The target is a prolyl 4-hydroxylase alpha subunit domain-containing protein from Mycobacteriaceae. The site combines loops rich in aromatic residues with a neighbouring helix, and the binder is a 118-residue nanobody. All structures and binding outcomes here are computed predictions, not measurements.

Target sequence: MSTLAQRLEHDRIAWDDNFLSPQDCAAFVEGLQFALWRRSSVVSRAPAGQLKSFQSPRRTSQSTTQYWFPDDLRPRLADLESAVCTALGVEAARLEYWQALRYGYRTGFKRHHDAGLFATEPGGERATTVLLYLHSPDEGGSTWFPNLHLSVAARAGRLLAWKNLAPDGSPDPVMDHVARQVRKGRKIALTTWARVNHGARQ

Starting nanobody: EVQLVESGGGLVQPGGSLTLSCAASGFTLSRYITAWYRQAPGKKRELVAGVLPNGILAYMDSVKGRFTISRDNAKNSVYLQMNSLRAEDTAVYYCAARPLNSRLKTYWGQGTLVTVSS

Here is the predicted structure of the unmutated complex.
């Protein structure tokens, strides 16, 4: 078991400042400019019970999913996924498909929690969040955890992970977080979630 | 036995329109990420538009509002309606079926040439 996986298990939030090389970060950033980007959505549960996505002033980033990554990034993403799973002690079968996020001037994501909407979906609830920064903004853009009094700067190459669920399986409010506004430059990140069970990709 | 066959390319003036078609045989197109790519001479092949098995669509920024992808599951076919064509849209356009598994290979058609020229 890696030191990172041990820290994640013990502290429920952990990071590795040098997980990706600058060269690997640059390769992802270069390739991702050719992905199909959309304004990011937020998710809620419709009255009929299904998940719905919509645009909100609370989330002003752009996002894309691995479905829309250029073909030449696909092997690189697969190798990254294997490395992340090894480092965090997480089964690949529990992962959602990767998303990429990009934030420009004055864009962010207001206080939210990653778990709470997926208990009845294939794979179950989002047990672990995985966030990998690929490009650092010149100013702003930290990931802020108000209830932990913790700010994590968006440093390229840093892998950040946290456990979303309390022991009873409910969303743990200590893991509420904010993507603080980018004030200069751009922030680019990859993210995924490990579900409680297999099947999110089915 | 697996085939993707594009058609509908040709010469068109700036501001004109074309519809590209891609017929799949030997597999069910709607189980794949179905996409149109294009490649101009000396340039990298780029993803233009796509449709997921669940019907979600996506477009590259420079074609939004001008191009429309659609899929007809009964005909096992995908289409690209291209309006307001510009010189920079000149390329060979390829239909592709991409497996969701990142380690599996994308299936490609032969390509159809679109030339936008005054």
């Amino acid at each position: 078991m890696s030191t990172l996986a041990q820290r994640l298990e013990h502290d429920r939030i952990a990071w590795d400042d040098n997980f990706l090389s600058p060269q690997d970060c640059a390769a992802f950033v270069e390739g991702l400019q050719f992905a199909l980007w959309r304004r990011s959505s937020v998710v809620s549960r419709a009255p009929a019970g299904q998940l719905k996505s919509f645009q909100s002033p609370r989330r002003t980033s752009q996002s894309t999913t691995q479905y829309w990554f250029p073909d030449d990034l696909r092997p690189r993403l697969a190798d990254l996924e294997s490395a992340v799973c090894t480092a965090l002690g997480v089964e690949a079968a529990r992962l959602e498909y990767w998303q990429a996020l990009r934030y420009g001037y004055r864009t962010g994501f207001k206080r939210h929690h990653d778990a709470g909407l997926f208990a009845t979906e294939p794979g179950g609830e989002r047990a672990t969040t995985v966030l990998l920064y690929l490009h650092s903004p010149d100013e702003g853009g930290s990931t802020w955890f108000p209830n932990l009094h913790l700010s994590v700067a968006a440093r390229a190459g840093r892998l950040l992970a946290w456990k979303n669920l309390a022991p009873d399986g409910s969303p743990d409010p200590v893991m509420d977080h904010v993507a603080r506004q980018v004030r200069k430059g751009r922030k680019i990140a990859l993210t995924t979630w490990a579900r409680v069970n297999h099947g999110a990709r089915q | 036995e697996v085939q993707l066959v594009e058609s509908g390319g040709g010469l068109v003036q700036p501001g004109g329109s074309l519809t590209l078609s891609c017929a799949a045989s030997g597999f069910t197109l709607s189980r794949y990420i179905t996409a149109w790519y294009r490649q101009a001479p000396g340039k990298k092949r780029e993803l233009v538009a796509g449709v997921l098995p669940n019907g979600i669509l996506a477009y590259m920024d420079s074609v939004k509002g001008r191009f429309t992808i659609s899929r007809d599951n009964a005909k096992n076919s995908v289409y690209l309606q291209m309006n307001s064509l510009r010189a920079e849209d000149t390329a060979v356009y390829y239909c592709a079926a991409r497996p969701l598994n990142s380690r599996l290979k994308t299936y490609w058609g032969q390509g159809t040439l679109v030339t936008v020229s005054s």

Numbering runs sequentially along each chain, with no antibody scheme. At the start, the binder's Ile33 (CDR1), Leu47 (framework), Leu52 and Ala58 (both CDR2) cover the target's Leu36, Tyr67 and Trp68. CDR3 reaches the target's helix at Asp71 and Arg74.

The first mutant changes Val51 to Phe in CDR2, where valine grazes target Trp68. Relative to the start, predicted binding deteriorates. The ring makes no more of Trp68 than valine does, so the extra bulk seems to buy nothing, though the contacts don't clearly explain the loss. Val51 stays.

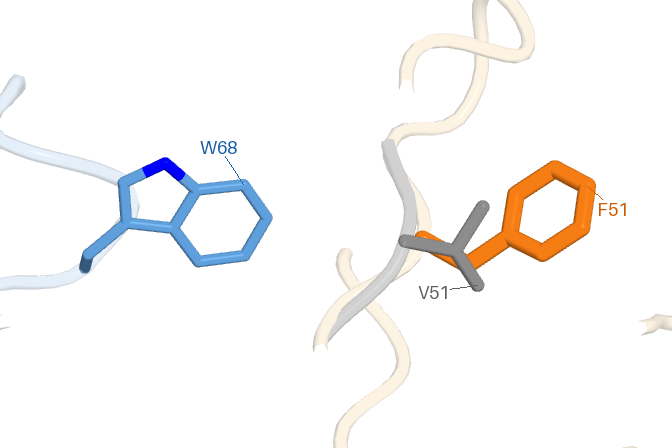
Val51 to Phe beside target Trp68, with the old side chain gray, the new one orange and the target blue. The close-ups each come from a single predicted structure, whose polar contacts are dashed; the text goes by what most predictions agree on, which may be fewer bonds.

Next, Leu57 to Thr in CDR2 comes with Arg98 to Met in CDR3. Leu57 brushes target Arg38. Arg98 hydrogen-bonds to the target backbone at Tyr67 and Phe69 and forms a salt bridge with Asp71, but also lies near the positive Arg74. Put simply, the pair is predicted to make the binder stick far more tightly. Thr57 and Met98 make only light contact, with target Arg38 and Trp68 respectively, and binder Leu100 eases off Tyr67. Relief of charge repulsion may outweigh the lost bonds, although neither edit is tested alone. Both carry forward.

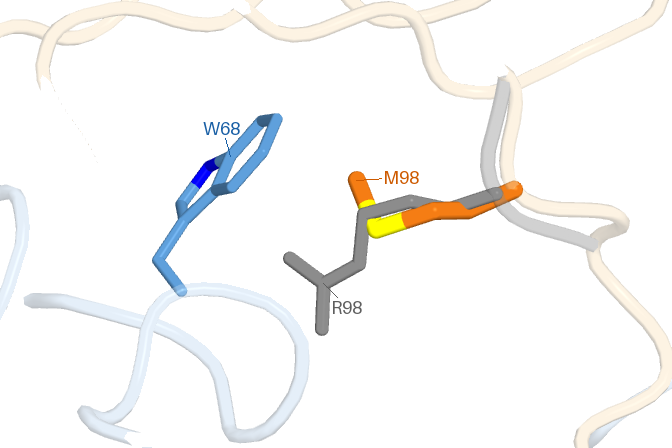
Arg98 to Met near target Trp68, with the old binder laid onto the new pose.

Gly50 to Tyr and Val51 to Ile alter adjacent CDR2 residues. Both originals skim target Trp68, and the glycine also skims Leu36. With these edits introduced, predicted affinity falls sharply. The binder can no longer be placed reliably, so there are no new contacts to read. Position 50 may lack room for a ring. Neither edit is kept.

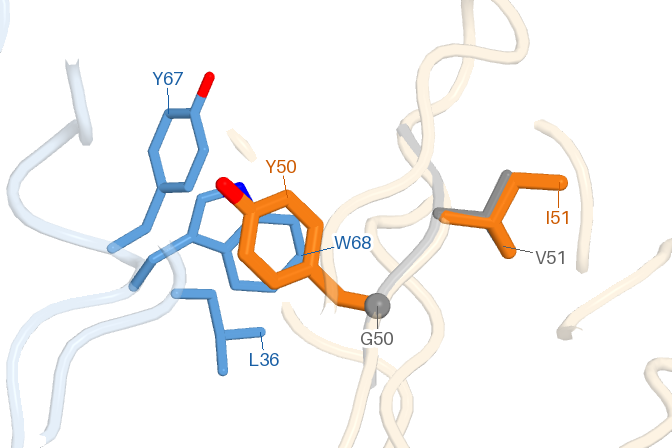
Gly50 to Tyr and Val51 to Ile, overlaid on the earlier pose with target Leu36, Tyr67 and Trp68.

In CDR3, Leu100 to Asp is paired with Asn101 to Leu. The Leu100 backbone hydrogen-bonds to target Tyr97, which Asn101 just reaches. Against the best design so far, modelled binding weakens. Asp100 loses that bond and only grazes target Tyr97 and Gln202, while Leu101 finds no lasting partner. The missing bond may account for the decline, and the pair is dropped.

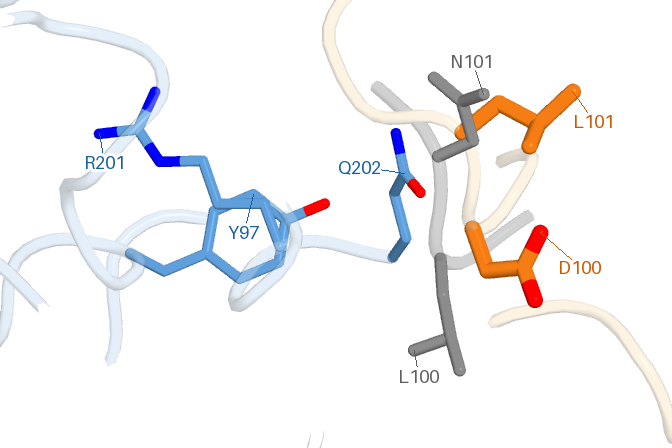
Leu100 to Asp and Asn101 to Leu, with target Tyr97, Arg201 and Gln202.

Another mutant makes Gly50 to Ile and Val51 to Tyr, replacing the light CDR2 contacts with target Leu36 and Trp68. In short, this binder is expected to stick far less tightly. No dependable bound arrangement emerges. Crowding is again plausible, since glycine fits where a branched side chain may not. Gly50 and Val51 remain.

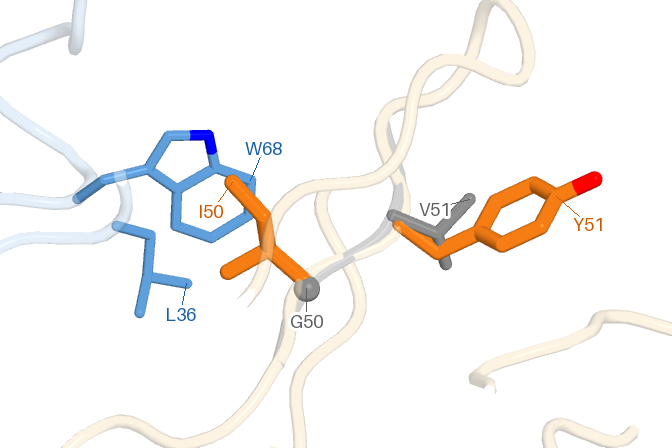
Gly50 to Ile and Val51 to Tyr, overlaid on the earlier pose with target Leu36 and Trp68.

Pro99 to Asn comes with Leu100 to Phe. In CDR3, the proline currently has no stable target contact, and the leucine has its backbone bond to target Tyr97. With both introduced, computed affinity holds steady. Asn99 is also unengaged, and Phe100 keeps the bond, which needs no particular side chain. The edits are not retained.

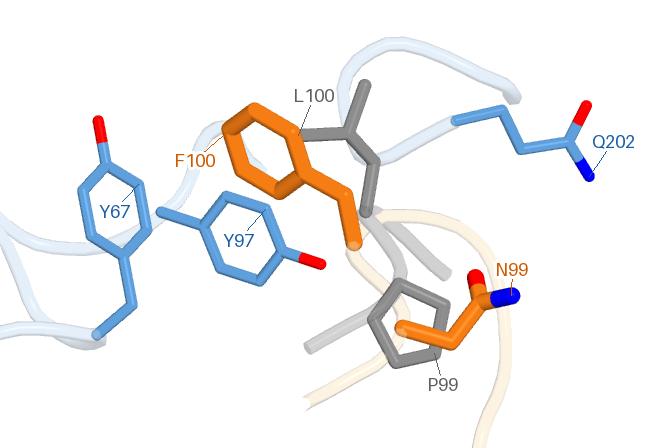
Pro99 to Asn and Leu100 to Phe, with target Tyr67, Tyr97 and Gln202.

Asn101 to Asp is a single edit to the CDR3 residue that brushes target Tyr97. Relative to the best design so far, predicted binding improves. The Asp101 backbone hydrogen-bonds to target Arg74, while binder Ser102 settles against Arg74 and binder Thr106 against Asp71. A negative charge may help seat the loop near the arginine, though no salt bridge appears. Asp101 carries forward.

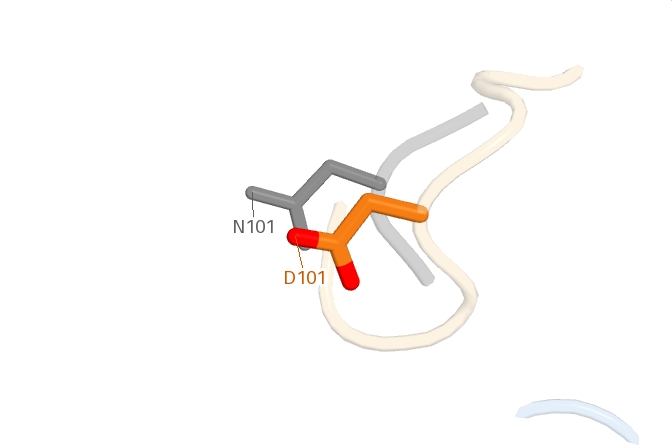
Asn101 to Asp, with the old binder laid onto the new pose and no target residue near enough to draw.

Gly50 to Phe is combined with Leu100 to Glu. Gly50 lies lightly against target Leu36 and Trp68, and Leu100 now skims Gln66, Tyr67, Arg74 and Tyr97. Put simply, the prediction is a much looser binder, and it has no trustworthy pose. Glutamate may contribute, but every mutant that enlarges Gly50 fares this way, which suggests a tight space there. Both edits are discarded.

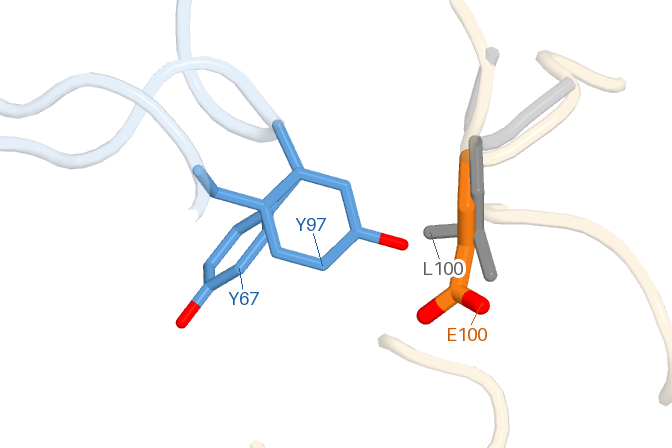
Leu100 to Glu, overlaid on the earlier pose with target Tyr67 and Tyr97.

Ile56 to Asn changes a CDR2 residue in marginal contact with target Arg38 and Trp68. With asparagine in place, expected affinity stays about level. Asn56 still grazes Trp68, and binder Ser102 loses its close fit against target Arg74 at no evident cost. Position 56 looks peripheral, and isoleucine stays.

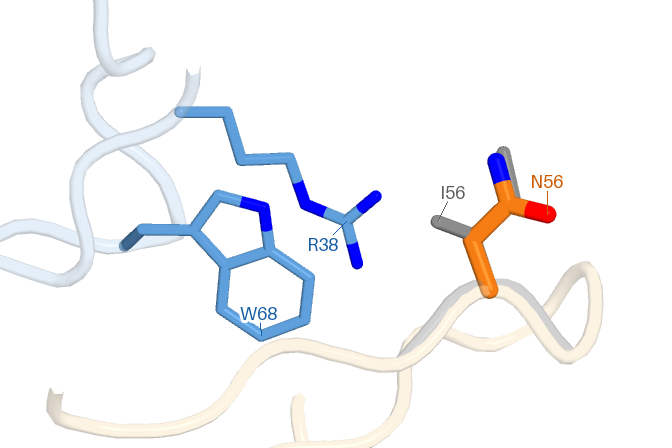
Ile56 to Asn, with target Arg38 and Trp68.

Val51 to Tyr is next tried with Arg103 to Trp in CDR3. The valine just reaches target Trp68, and the arginine Ala78. Compared with the best design so far, modelled binding deteriorates greatly. Tyr51 gains nothing against Trp68, and Trp103 has no consistent partner. The result echoes the earlier ring at position 51, but these contacts neither explain its size nor separate the edits. Neither is kept.

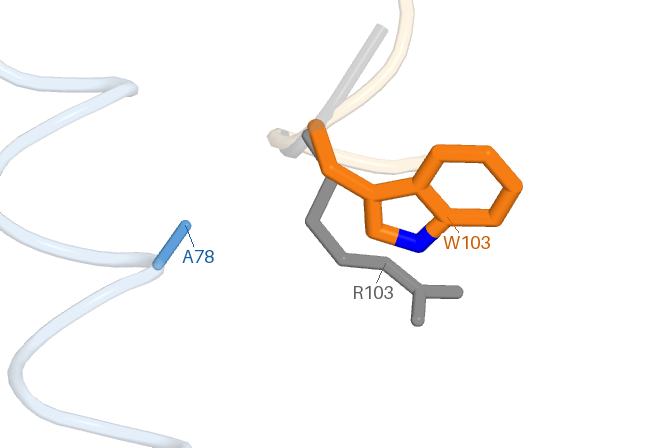
Arg103 to Trp, with target Ala78.

Leu52 to Trp is paired with Pro99 to Tyr. Leu52 rests against target Tyr67 and Trp68, and the Pro99 backbone by now hydrogen-bonds to target Arg74. In plain terms, the pair is predicted to make the binder hold far less tightly. Its placement becomes uncertain. Tryptophan could overfill a snug contact, or losing proline could reshape CDR3. Both originals stay.

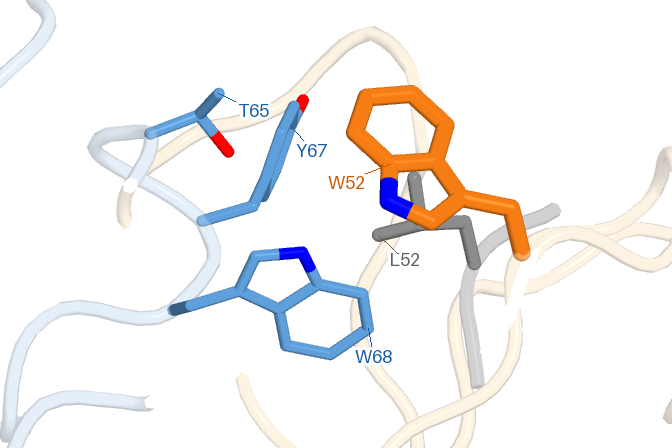
Leu52 to Trp, with target Thr65, Tyr67 and Trp68.

Leu100 to Phe returns, this time with Ser102 to Leu. Leu100 has only glancing contacts, while Ser102 hydrogen-bonds to target Gln66 and leans on Arg74. With the two introduced, predicted affinity rises. Phe100 nestles against target Tyr67 and Tyr97, and Leu102 spans Gln66, Arg74, Leu77 and Ala78. Binder Lys64 also regains a hydrogen bond to the backbone of target Trp37. Broader nonpolar contact probably repays the lost serine bond, and both edits carry forward.

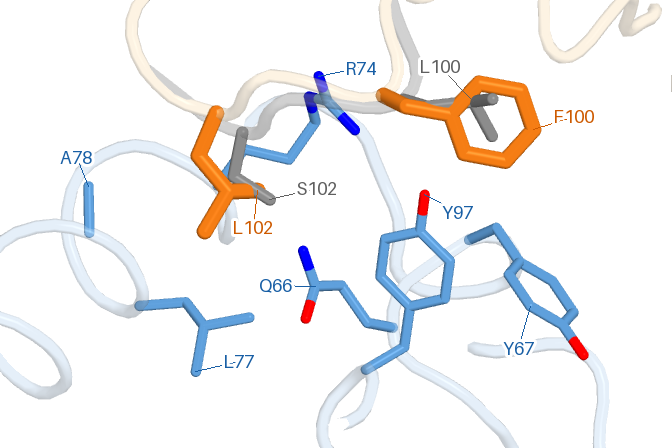
Leu100 to Phe and Ser102 to Leu, with target Gln66, Tyr67, Arg74, Leu77, Ala78 and Tyr97.

Ala58 to Leu comes with Phe100 to Thr. The alanine sits against target Leu36 and Trp68, and the ring against Tyr67 and Tyr97. Relative to the best design so far, computed binding worsens. Leu58 adds contact with target Arg38, but Thr100 merely skims the surface. Binder Ile33 loses its hold on Trp68, and Lys64 its bond to Trp37. Either lost bulk at 100 or added bulk at 58 could be responsible, and the pair is set aside.

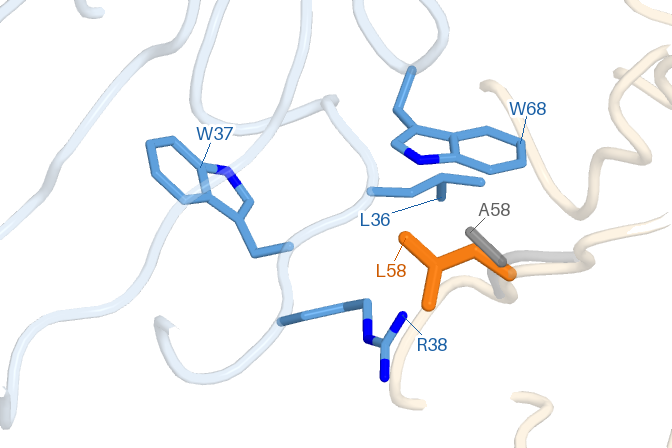
Ala58 to Leu, with target Leu36, Trp37, Arg38 and Trp68.

Thr34 to Asn in CDR1 accompanies Phe100 to Leu. Thr34 has no regular target contact, whereas Phe100 engages both target tyrosines. Put simply, this binder is expected to stick about as before. Asn34 stays unengaged and Leu100 still lies against target Tyr97, although the same Ile33 and Lys64 contacts lapse. Leucine seems adequate at 100, hinting that Leu102 matters more in the earlier gain. The best design so far is unchanged.

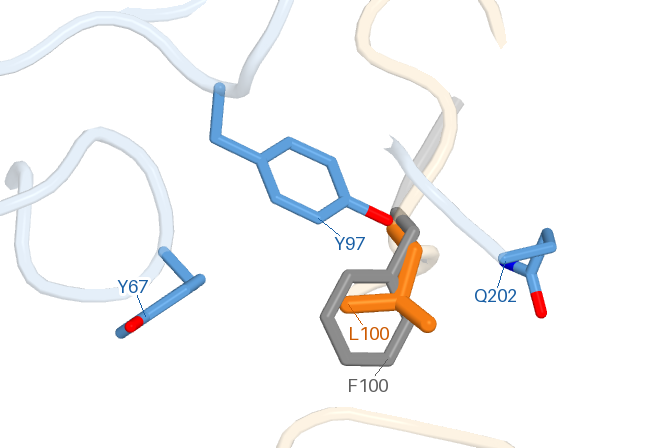
Phe100 to Leu, with target Tyr67, Tyr97 and Gln202.

Met98 to Asp replaces a CDR3 side chain that now rests against target Asp71. With aspartate introduced, predicted affinity falls. Asp98 forms a salt bridge with target Arg74, and binder Thr106 gains a hydrogen bond to it. However, binder Pro99 loses its bond to Arg74, Lys64 its bond to Trp37, and Ile33 its fit against Trp68. With Asp71 and Arg74 both nearby, either charge at 98 probably meets repulsion as well as attraction. Met98 stays.

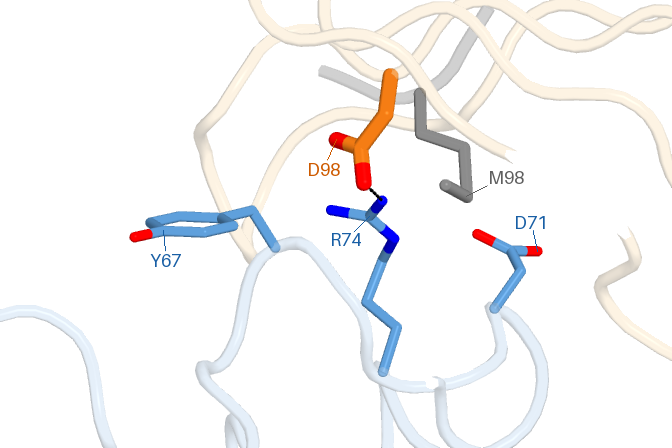
Met98 to Asp, with target Tyr67, Asp71 and Arg74.

The best design overall carries Leu57 to Thr, Arg98 to Met, Leu100 to Phe, Asn101 to Asp and Ser102 to Leu. It is predicted to bind far better than the start, with a confidently modelled interface.

Final nanobody: EVQLVESGGGLVQPGGSLTLSCAASGFTLSRYITAWYRQAPGKKRELVAGVLPNGITAYMDSVKGRFTISRDNAKNSVYLQMNSLRAEDTAVYYCAAMPFDLRLKTYWGQGTLVTVSS

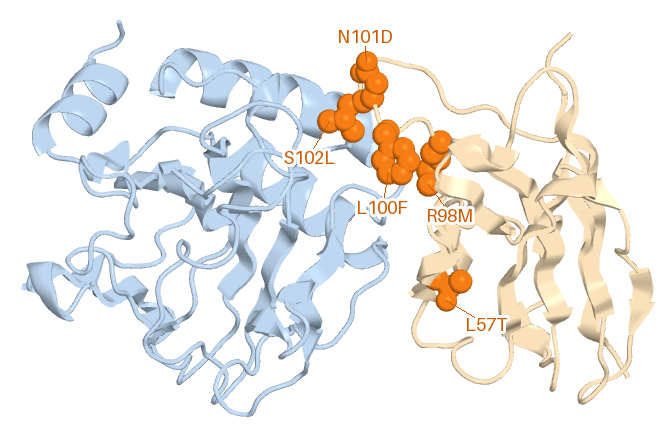
The final complex, with the target pale blue, the binder pale orange and side chains that differ from the start as orange spheres.

For this target, the predictions favor modest nonpolar side chains at binder positions 33, 47, 52 and 58, covering the target's Leu36, Tyr67 and Trp68. In CDR3 they favor an uncharged methionine at 98, phenylalanine or leucine at 100 beside target Tyr97, aspartate at 101 and leucine at 102 against the helix. The backbones of binder Pro99 and Asp101 hold target Arg74, while binder Tyr37, Thr106 and Trp108 surround Asp71 and Lys44 pairs with Asp72.

The predictions disfavor a ring at binder position 51 and a charge at 98, even one that makes a salt bridge. On the less certain evidence of paired edits, they also argue against enlarging Gly50, Leu52 or Ala58, and against an acidic or small polar residue at 100.